# Substitutions in a minibinder against a Lysinibacillus group-specific protein

The target was a group-specific protein from Lysinibacillus, possibly a single domain of it.

Target sequence: MYSNTANMLKQTNNLINALKKLKQNLSFVKLYINSDRILAIYFLSNAYSDFNLFKTIYLSVTPGDQTIDKFLQEYEKFFVEVNKYLEVFNDDSVAEDRLHKEVLFAINELERYLLNLLDVYR

Starting binder, 66 residues: MEEVQKALEPMVEIVEHPEEHSGTDLEFAKILLRQYSKDVKKQQSKGKKIKVPERFEKVFKKLEEE

The two are predicted to dock like this:
């Protein structure tokens, strides 16, 4: 539990902003993965950095949240799997679409959770 | 192209110093840089003039030998 409501509000907003950047970069991966793979690689690297920023903020302020821990665990494995699909360089558009649907769903659910936490801290 | 290489520098650093990073970060960085190397070579074979900094070439060679 945070001991400072203002700090908890600030850090919760920082987590939400990191998720918004992550979501934006992943949308660009989807946009370019079949037409400009180098550009898709660029955005995937950015998305990984956004995920690590989210993790760093979370661990510095409030480790032990089960919802966030589950997201981090599942998402770390997801980045490795996306990379493996890039390595094969195949036209598995079904895997790409499933990836974006599942990942965006998880991100949107976590964003909703954090917005509710923000309301609690106000 | 320079913006892409600048954004990939943290991945290069992970491969250069694997003991300072998690196994997940290392696995991600290795796979991503292998793919980047392959795609750059593919574009070079199509006649694109892509300059690869020596730092990247060293990492590419290390990854090819694994």
């Amino acid at each position: 539990m945070y001991s400072n409501t203002a700090n908890m509000l600030k850090q919760t907003n920082n987590l939400i902003n990191a998720l918004k950047k992550l979501k934006q970069n992943l949308s660009f991966v989807k946009l370019y993965i079949n037409s400009d793979r180098i550009l898709a690689i660029y955005f995937l690297s950015n998305a990984y950095s956004d995920f690590n920023l989210f993790k760093t903020i979370y661990l510095s302020v409030t480790p032990g949240d089960q919802t966030i821990d589950k997201f981090l665990q599942e998402y770390e494995k997801f980045f490795v799997e996306v990379n493996k699909y890039l390595e094969v360089f195949n036209d598995d558009s079904v895997a790409e679409d499933r990836l974006h649907k599942e990942v965006l769903f998880a991100i949107n659910e976590l964003e909703r959770y954090l917005l509710n936490l923000l309301d609690v801290y106000r | 192209m320079e913006e892409v290489q600048k954004a990939l520098e943290p991945m290069v650093e992970i491969v250069e110093h694997p003991e300072e990073h998690s196994g997940t970060d290392l696995e991600f960085a290795k796979i991503l840089l292998r793919q980047y190397s392959k795609d750059v070579k593919k574009q070079q074979s199509k006649g694109k003039k892509i300059k690869v900094p020596e730092r990247f070439e060293k990492v590419f060679k290390k990854l090819e030998e694994e």

The site lay across target helices, with hydrophobic and aromatic surface from Ile38, Ile41, Tyr42, Leu44, Tyr48, Phe79 and Leu86, and polar groups from Arg37, Ser45, Glu76, Asn83 and Glu87. The binder faced it with its first and second helices.

All structures and binding outcomes here were computed, not measured. Each round altered the baseline, the best design up to that point. Substituted residues always belonged to the binder, and their contact partners to the target.

## Round 1: p.Glu3Pro

Binder Glu3, early in the first helix, only grazed target Tyr42. The p.Glu3Pro variant was predicted to bind more tightly than the starting design and became the baseline. Proline made the same marginal contact, so the interface did not explain the gain. Its rigid backbone may have suited the start of the helix.

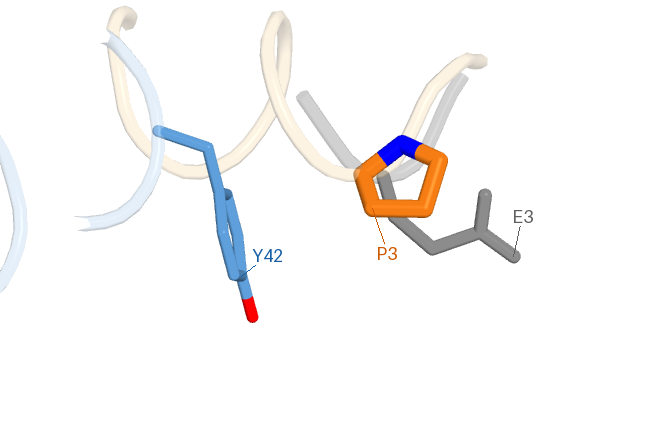
The p.Glu3Pro substitution beside target Tyr42, with the old side chain gray, the new one orange and target residues blue. Throughout, dashed lines are the polar contacts of just the one model drawn; the discussion ignores those that don't recur across predictions.

## Round 2: p.Pro3Ala + p.Asp25Glu + p.Phe28His + p.Gln43Asn

In the second helix, binder Asp25 hydrogen-bonded to target Tyr48, and Phe28 nestled among Leu44, Tyr48, Phe79 and Asn83. Pro3 and Gln43 were peripheral. The model suggested that these substitutions greatly hindered recognition. No reliable binding mode emerged. Histidine may have been too polar for that largely hydrophobic pocket, though its effect was not isolated.

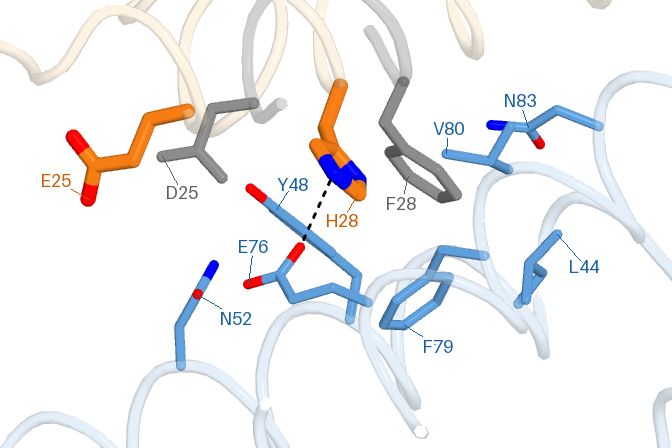
The p.Phe28His + p.Asp25Glu substitutions near target Leu44, Tyr48 and Phe79.

## Round 3: p.Ala7Met + p.Ile31Val + p.Gln35Asp + p.Asp39Asn

Binder Ala7 met target Tyr42 and Ser45, Ile31 lay against Asn83 and Lys84, and Gln35 and Asp39 both engaged Arg37. With these substitutions, the binder likely ranked far below the baseline. It could not be placed with confidence. Crowding at position 7 and loss of the Asp39 salt bridge were possible causes.

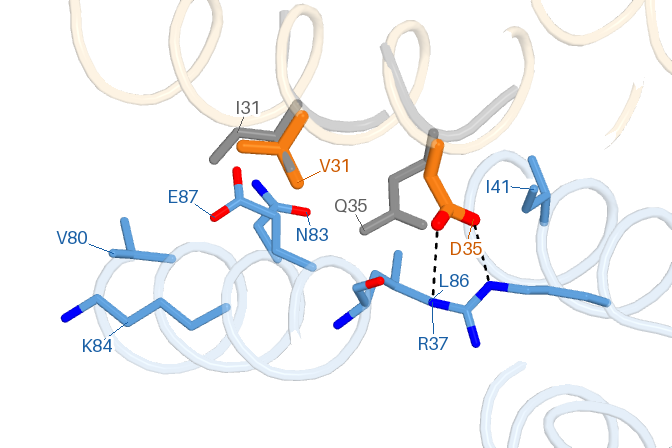
The p.Gln35Asp + p.Ile31Val substitutions near target Arg37, Asn83 and Glu87.

## Round 4: p.Leu8Tyr + p.Asp25Glu + p.Lys38Tyr + p.Gln43Phe

Binder Leu8 rested on target Ile41 and Asp25 bonded to Tyr48, while Lys38 and Gln43 skimmed Glu87 and Ile38, respectively. With these changes, modelled association seemed to deteriorate sharply. The bound geometry was uncertain, but the added aromatic rings may have been hard to accommodate.

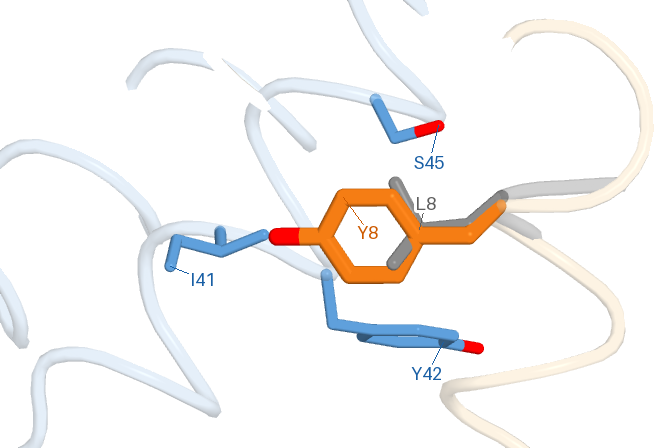
The p.Leu8Tyr substitution, overlaid on the earlier pose, near target Ile41, Tyr42 and Ser45.

## Round 5: p.Met11Phe

Binder Met11 leaned on target Tyr48 from the first helix. The p.Met11Phe variant was predicted to bind about as tightly as the baseline and was not kept. The ring reached target Ser45 as well as Tyr48, but binder Ala7 lost its backbone hydrogen bond to Ser45. Such gains and losses perhaps cancelled.

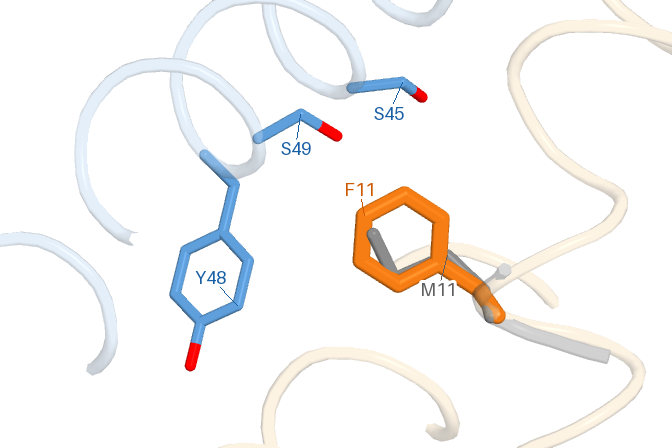
The p.Met11Phe substitution near target Ser45, Tyr48 and Ser49.

## Round 6: p.Asp25Ala + p.Glu27Ile + p.Phe28Tyr + p.Leu32Gly

Binder Asp25 and Phe28 shared target Tyr48, Glu27 touched Val80, and Leu32 covered Ile41, Ser45 and Asn83. The model suggested that this set severely impaired recognition. It found no convincing arrangement. Glycine removed a central side chain and tends to destabilize helices, which plausibly contributed.

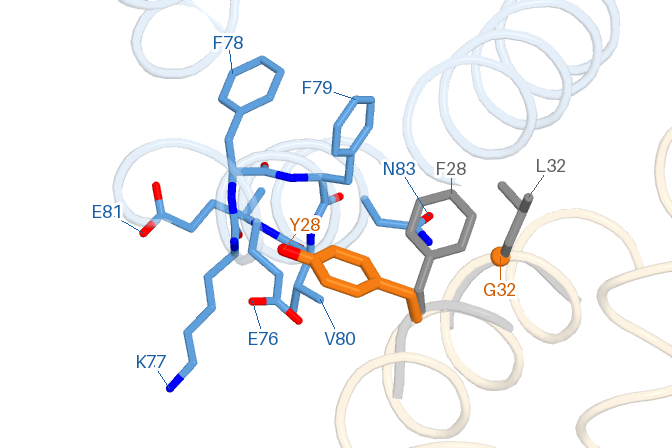
The p.Phe28Tyr + p.Leu32Gly substitutions, overlaid on the earlier pose, with target Phe79, Val80 and Asn83.

## Round 7: p.Pro3Ile + p.Ala7Asn + p.Met11Leu + p.Phe28Leu

Binder Pro3 and Ala7 lay by target Tyr42, while Met11 and Phe28 contacted Tyr48. So altered, the binder likely ranked well beneath the baseline. Its placement was unresolved. Leucine may have underfilled the Phe28 pocket, although the other changes could also have been responsible.

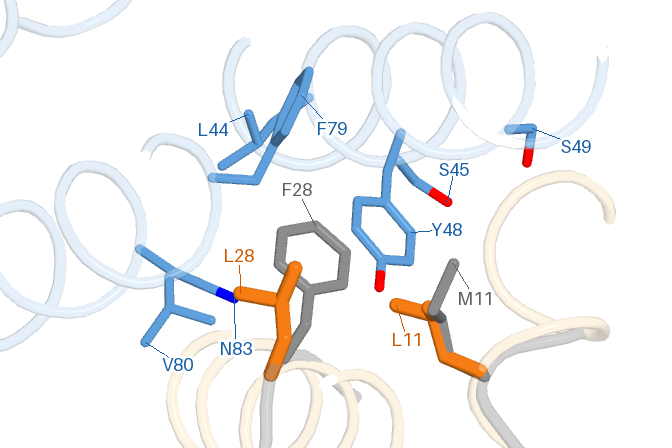
The p.Phe28Leu + p.Met11Leu substitutions, overlaid on the earlier pose, near target Leu44, Tyr48 and Phe79.

## Round 8: p.Ile31Arg + p.Gln35Asn + p.Lys38Arg + p.Gln43Leu

Binder Ile31 contacted target Asn83 and Lys84, and Gln35 hydrogen-bonded to Arg37 and the Glu87 backbone. Lys38 and Gln43 scarcely reached the target. With these substitutions, computed association seemed to improve, and all four entered the baseline.

Arg31 formed a salt bridge with target Glu87, and Asn35 hydrogen-bonded to the side chain and backbone of Asn83. Arg38 bonded to the backbone of target Leu86 and Glu87, and Leu43 settled against Ile38. Together these gains apparently outweighed the loss of binder Asp39's salt bridge and the closeness of Arg38 to the positive target Arg37.

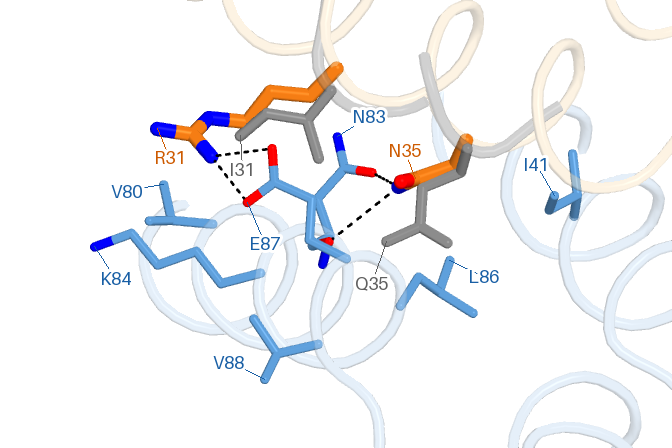
The p.Gln35Asn + p.Ile31Arg substitutions near target Asn83, Leu86 and Glu87.

## Round 9: p.Val4Leu + p.Phe28Tyr + p.Arg31Gln + p.Asn35Tyr

Binder Val4 touched target Ile38, Ile41 and Tyr42, Phe28 filled its pocket, and Arg31 and Asn35 held Glu87 and Asn83. The resulting design was predicted to be a much looser binder. No dependable complex emerged, possibly because the salt bridge was removed while larger side chains crowded the interface.

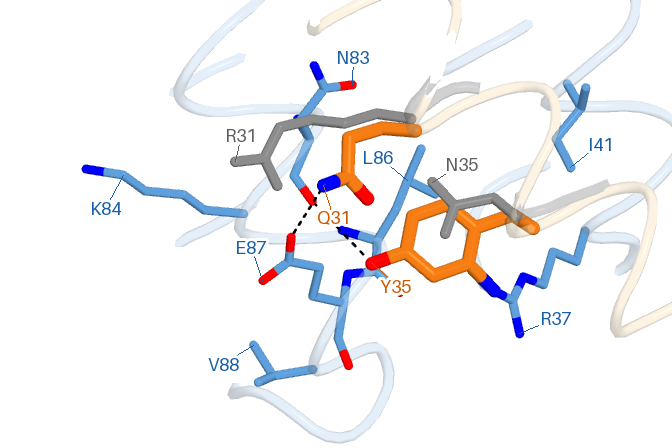
The p.Asn35Tyr + p.Arg31Gln substitutions near target Asn83, Leu86 and Glu87.

## Round 10: p.Gly23Glu

Binder Gly23, near the start of the second helix, had no lasting target contact. The model suggested that p.Gly23Glu left recognition about the same, and the baseline stood. Glutamate found no partner either, which probably explained the indifference.

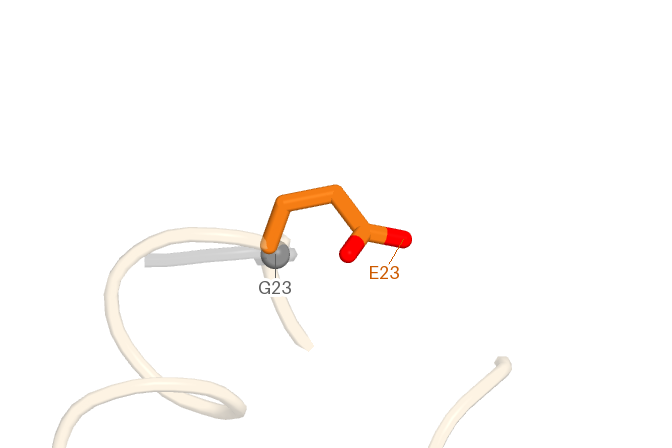
The p.Gly23Glu substitution, with no target residue near enough to draw.

## Round 11: p.Val4Glu + p.Thr24Val + p.Leu32Lys + p.Val40Leu

Binder Val4 and Leu32 both contacted target Ile41, Thr24 hydrogen-bonded to Glu76, and Val40 brushed Ile38. With this set, the binder likely fell far below the baseline. The model could not position it reliably. Placing charges against hydrophobic surface was a plausible cause, since they must shed water there.

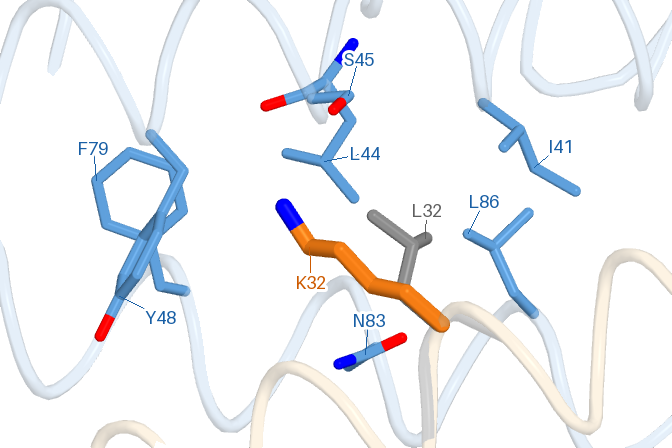
The p.Leu32Lys substitution, overlaid on the earlier pose, near target Ile41, Leu44 and Ser45.

## Round 12: p.Pro3Glu + p.His21Phe + p.Asn35Asp + p.Arg38Lys

Binder Pro3 now rested on target Tyr42, Asn35 and Arg38 bonded to the target backbone, and loop residue His21 had no regular partner. With these changes, predicted association seemed to deteriorate greatly. Asp35 lost the bonds to target Asn83 and sat near the negative Glu87, while Lys38 disengaged. Repulsion and lost hydrogen bonds probably added to the cost of giving up Pro3.

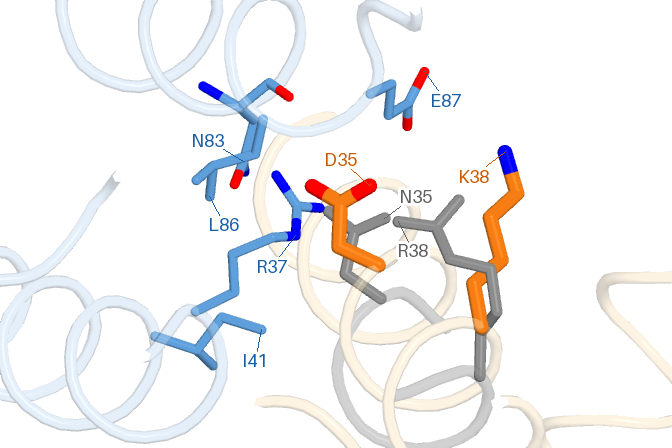
The p.Asn35Asp + p.Arg38Lys substitutions near target Arg37, Asn83 and Glu87.

## Round 13: p.Thr24Lys

Binder Thr24 lay against target Glu76 and hydrogen-bonded to it. The p.Thr24Lys variant was predicted to bind far more loosely than the baseline. Lysine formed a salt bridge with Glu76 and binder Asp39 regained its bridge to Arg37, although binder Arg38 stopped packing against Glu87. These contacts did not account for so large a drop.

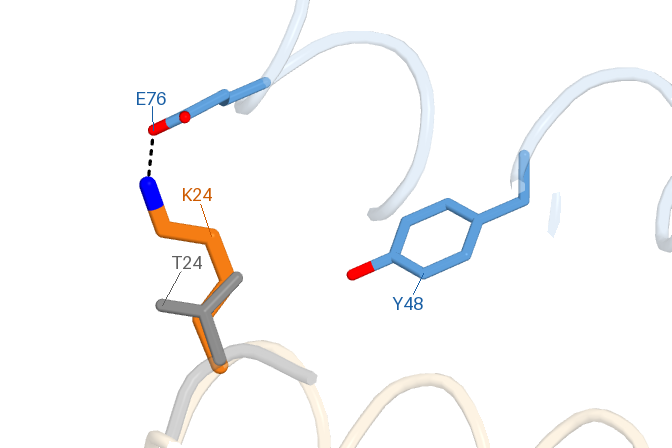
The p.Thr24Lys substitution near target Tyr48 and Glu76.

## Round 14: p.Asp25Tyr

Binder Asp25 both touched and hydrogen-bonded to target Tyr48. The model suggested that p.Asp25Tyr strongly hindered recognition. Tyrosine kept the packing but not the bond, and binder Thr24 lost its bond to Glu76. Ring contact was apparently a poor replacement for a compact hydrogen-bond acceptor.

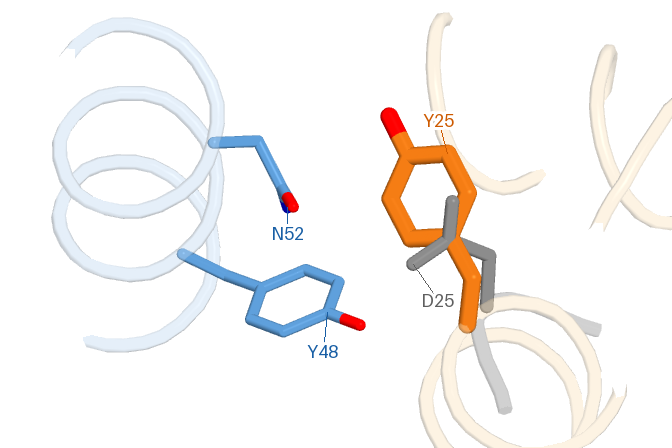
The p.Asp25Tyr substitution near target Tyr48 and Asn52.

## Round 15: p.Leu8Lys + p.Phe28Tyr + p.Arg31Leu + p.Asn35Thr

Binder Leu8 touched target Ile41, while Phe28, Arg31 and Asn35 surrounded Asn83. With these substitutions, the binder likely ranked far behind the baseline. No trustworthy pose was found. A charge beside target Ile41, a hydroxyl in the pocket or the missing bridge to Glu87 could each have contributed.

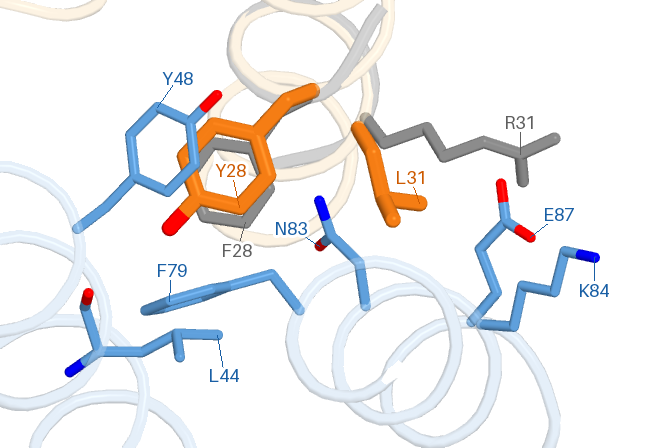
The p.Phe28Tyr + p.Arg31Leu substitutions, overlaid on the earlier pose, near target Tyr48, Asn83 and Glu87.

## Round 16: p.Pro3Glu + p.Thr24Val + p.Asp39Gln + p.Gln44Arg

Binder Pro3, Thr24 and Asp39 contacted target Tyr42, Glu76 and Ile38, respectively, and Gln44 had no consistent partner. With this set, modelled association seemed to weaken. Gln39 lay against target Arg37 and Ile38, but Glu3 and Val24 made only glancing contacts and Arg44 stayed free. Losing the proline and the threonine hydroxyl may have outweighed the new packing.

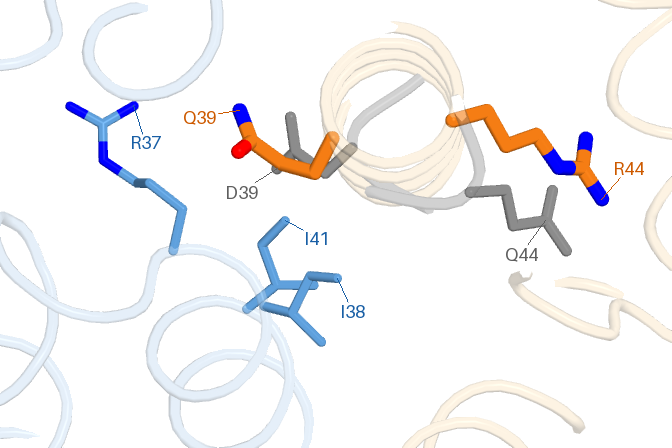
The p.Asp39Gln + p.Gln44Arg substitutions with target Arg37, Ile38 and Ile41.

## Round 17: p.Asp25Leu

In the baseline, binder Asp25 still hydrogen-bonded to target Tyr48. The p.Asp25Leu variant was predicted to be a far weaker binder. Its bound arrangement was uncertain. Leucine resembles aspartate in shape but has no polar group, which again suggested that the hydrogen bond or the charge mattered.

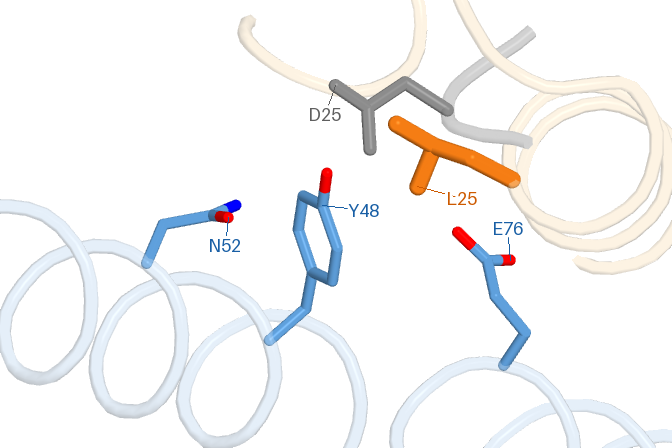
The p.Asp25Leu substitution near target Tyr48, Asn52 and Glu76.

## Round 18: p.Met11Phe + p.Thr24Lys + p.Ala29Ser + p.Asp39Glu

Binder Met11, Thr24 and Asp39 contacted target Tyr48, Glu76 and Ile38, respectively, while Ala29 had no persistent partner. The model suggested that this combination enhanced recognition, and it became the baseline.

Phe11 covered target Ser45 and Tyr48, Lys24 formed a salt bridge with Glu76, and Glu39 lay along Arg37 and Ile38. Ser29 stayed off the target. Binder Leu32 gained contact with Leu44, while Leu8, Phe28 and Arg38 gave up some interactions. Alone, p.Met11Phe had been neutral on an earlier baseline and p.Thr24Lys very unfavorable, so the gain presumably depended on the other changes or on their interplay.

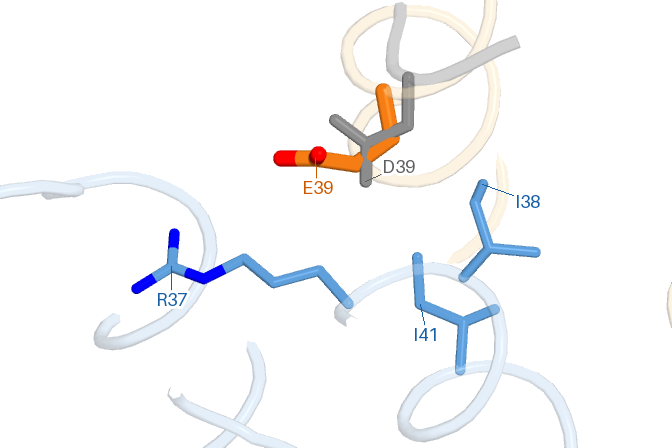
The p.Asp39Glu substitution near target Arg37, Ile38 and Ile41.

## The resulting design

The best design combined the substitutions of rounds 1, 8 and 18. It was predicted to bind far better than the start, with a confidently modelled interface.

Final sequence: MEPVQKALEPFVEIVEHPEEHSGKDLEFSKRLLRNYSREVKKLQSKGKKIKVPERFEKVFKKLEEE

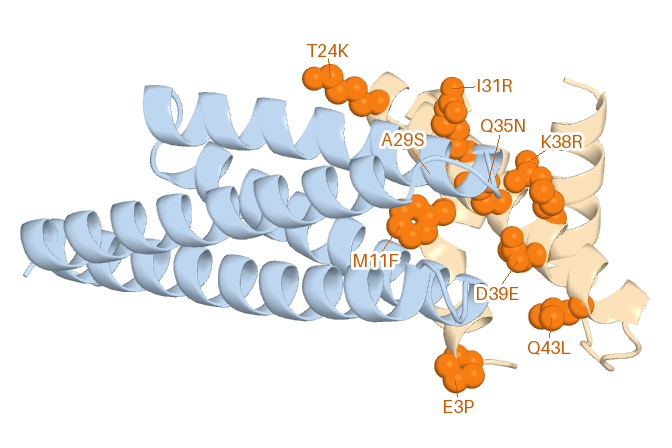
The final complex, with the target pale blue, the binder pale orange and side chains differing from the start as orange spheres.

## What the target wanted from a binder

The predictions favored a hydrophobic center, with binder Phe28 and Leu32 over the surface formed by target Ile41, Leu44, Tyr48 and Phe79. Binder Val4, Tyr36 and Leu43 enclosed target Ile38, and the small Ala7 fitted against Tyr42.

Around that center, they favored specific polar partners: binder Asp25 for target Tyr48, Arg31 for Glu87 and the neutral amide of Asn35 for Asn83. Single substitutions supported aspartate at position 25 and proline over glutamate at position 3. The other preferences rested on grouped changes, and Lys24 was favored only alongside Phe11, Ser29 and Glu39.

The predictions disfavored hydrophobic or aromatic replacements for binder Asp25. They also disfavored combinations that replaced Phe28, put charges at positions 4, 8 or 32, or placed an acid at position 35 beside target Glu87. A new salt bridge alone was no assurance of better predicted binding.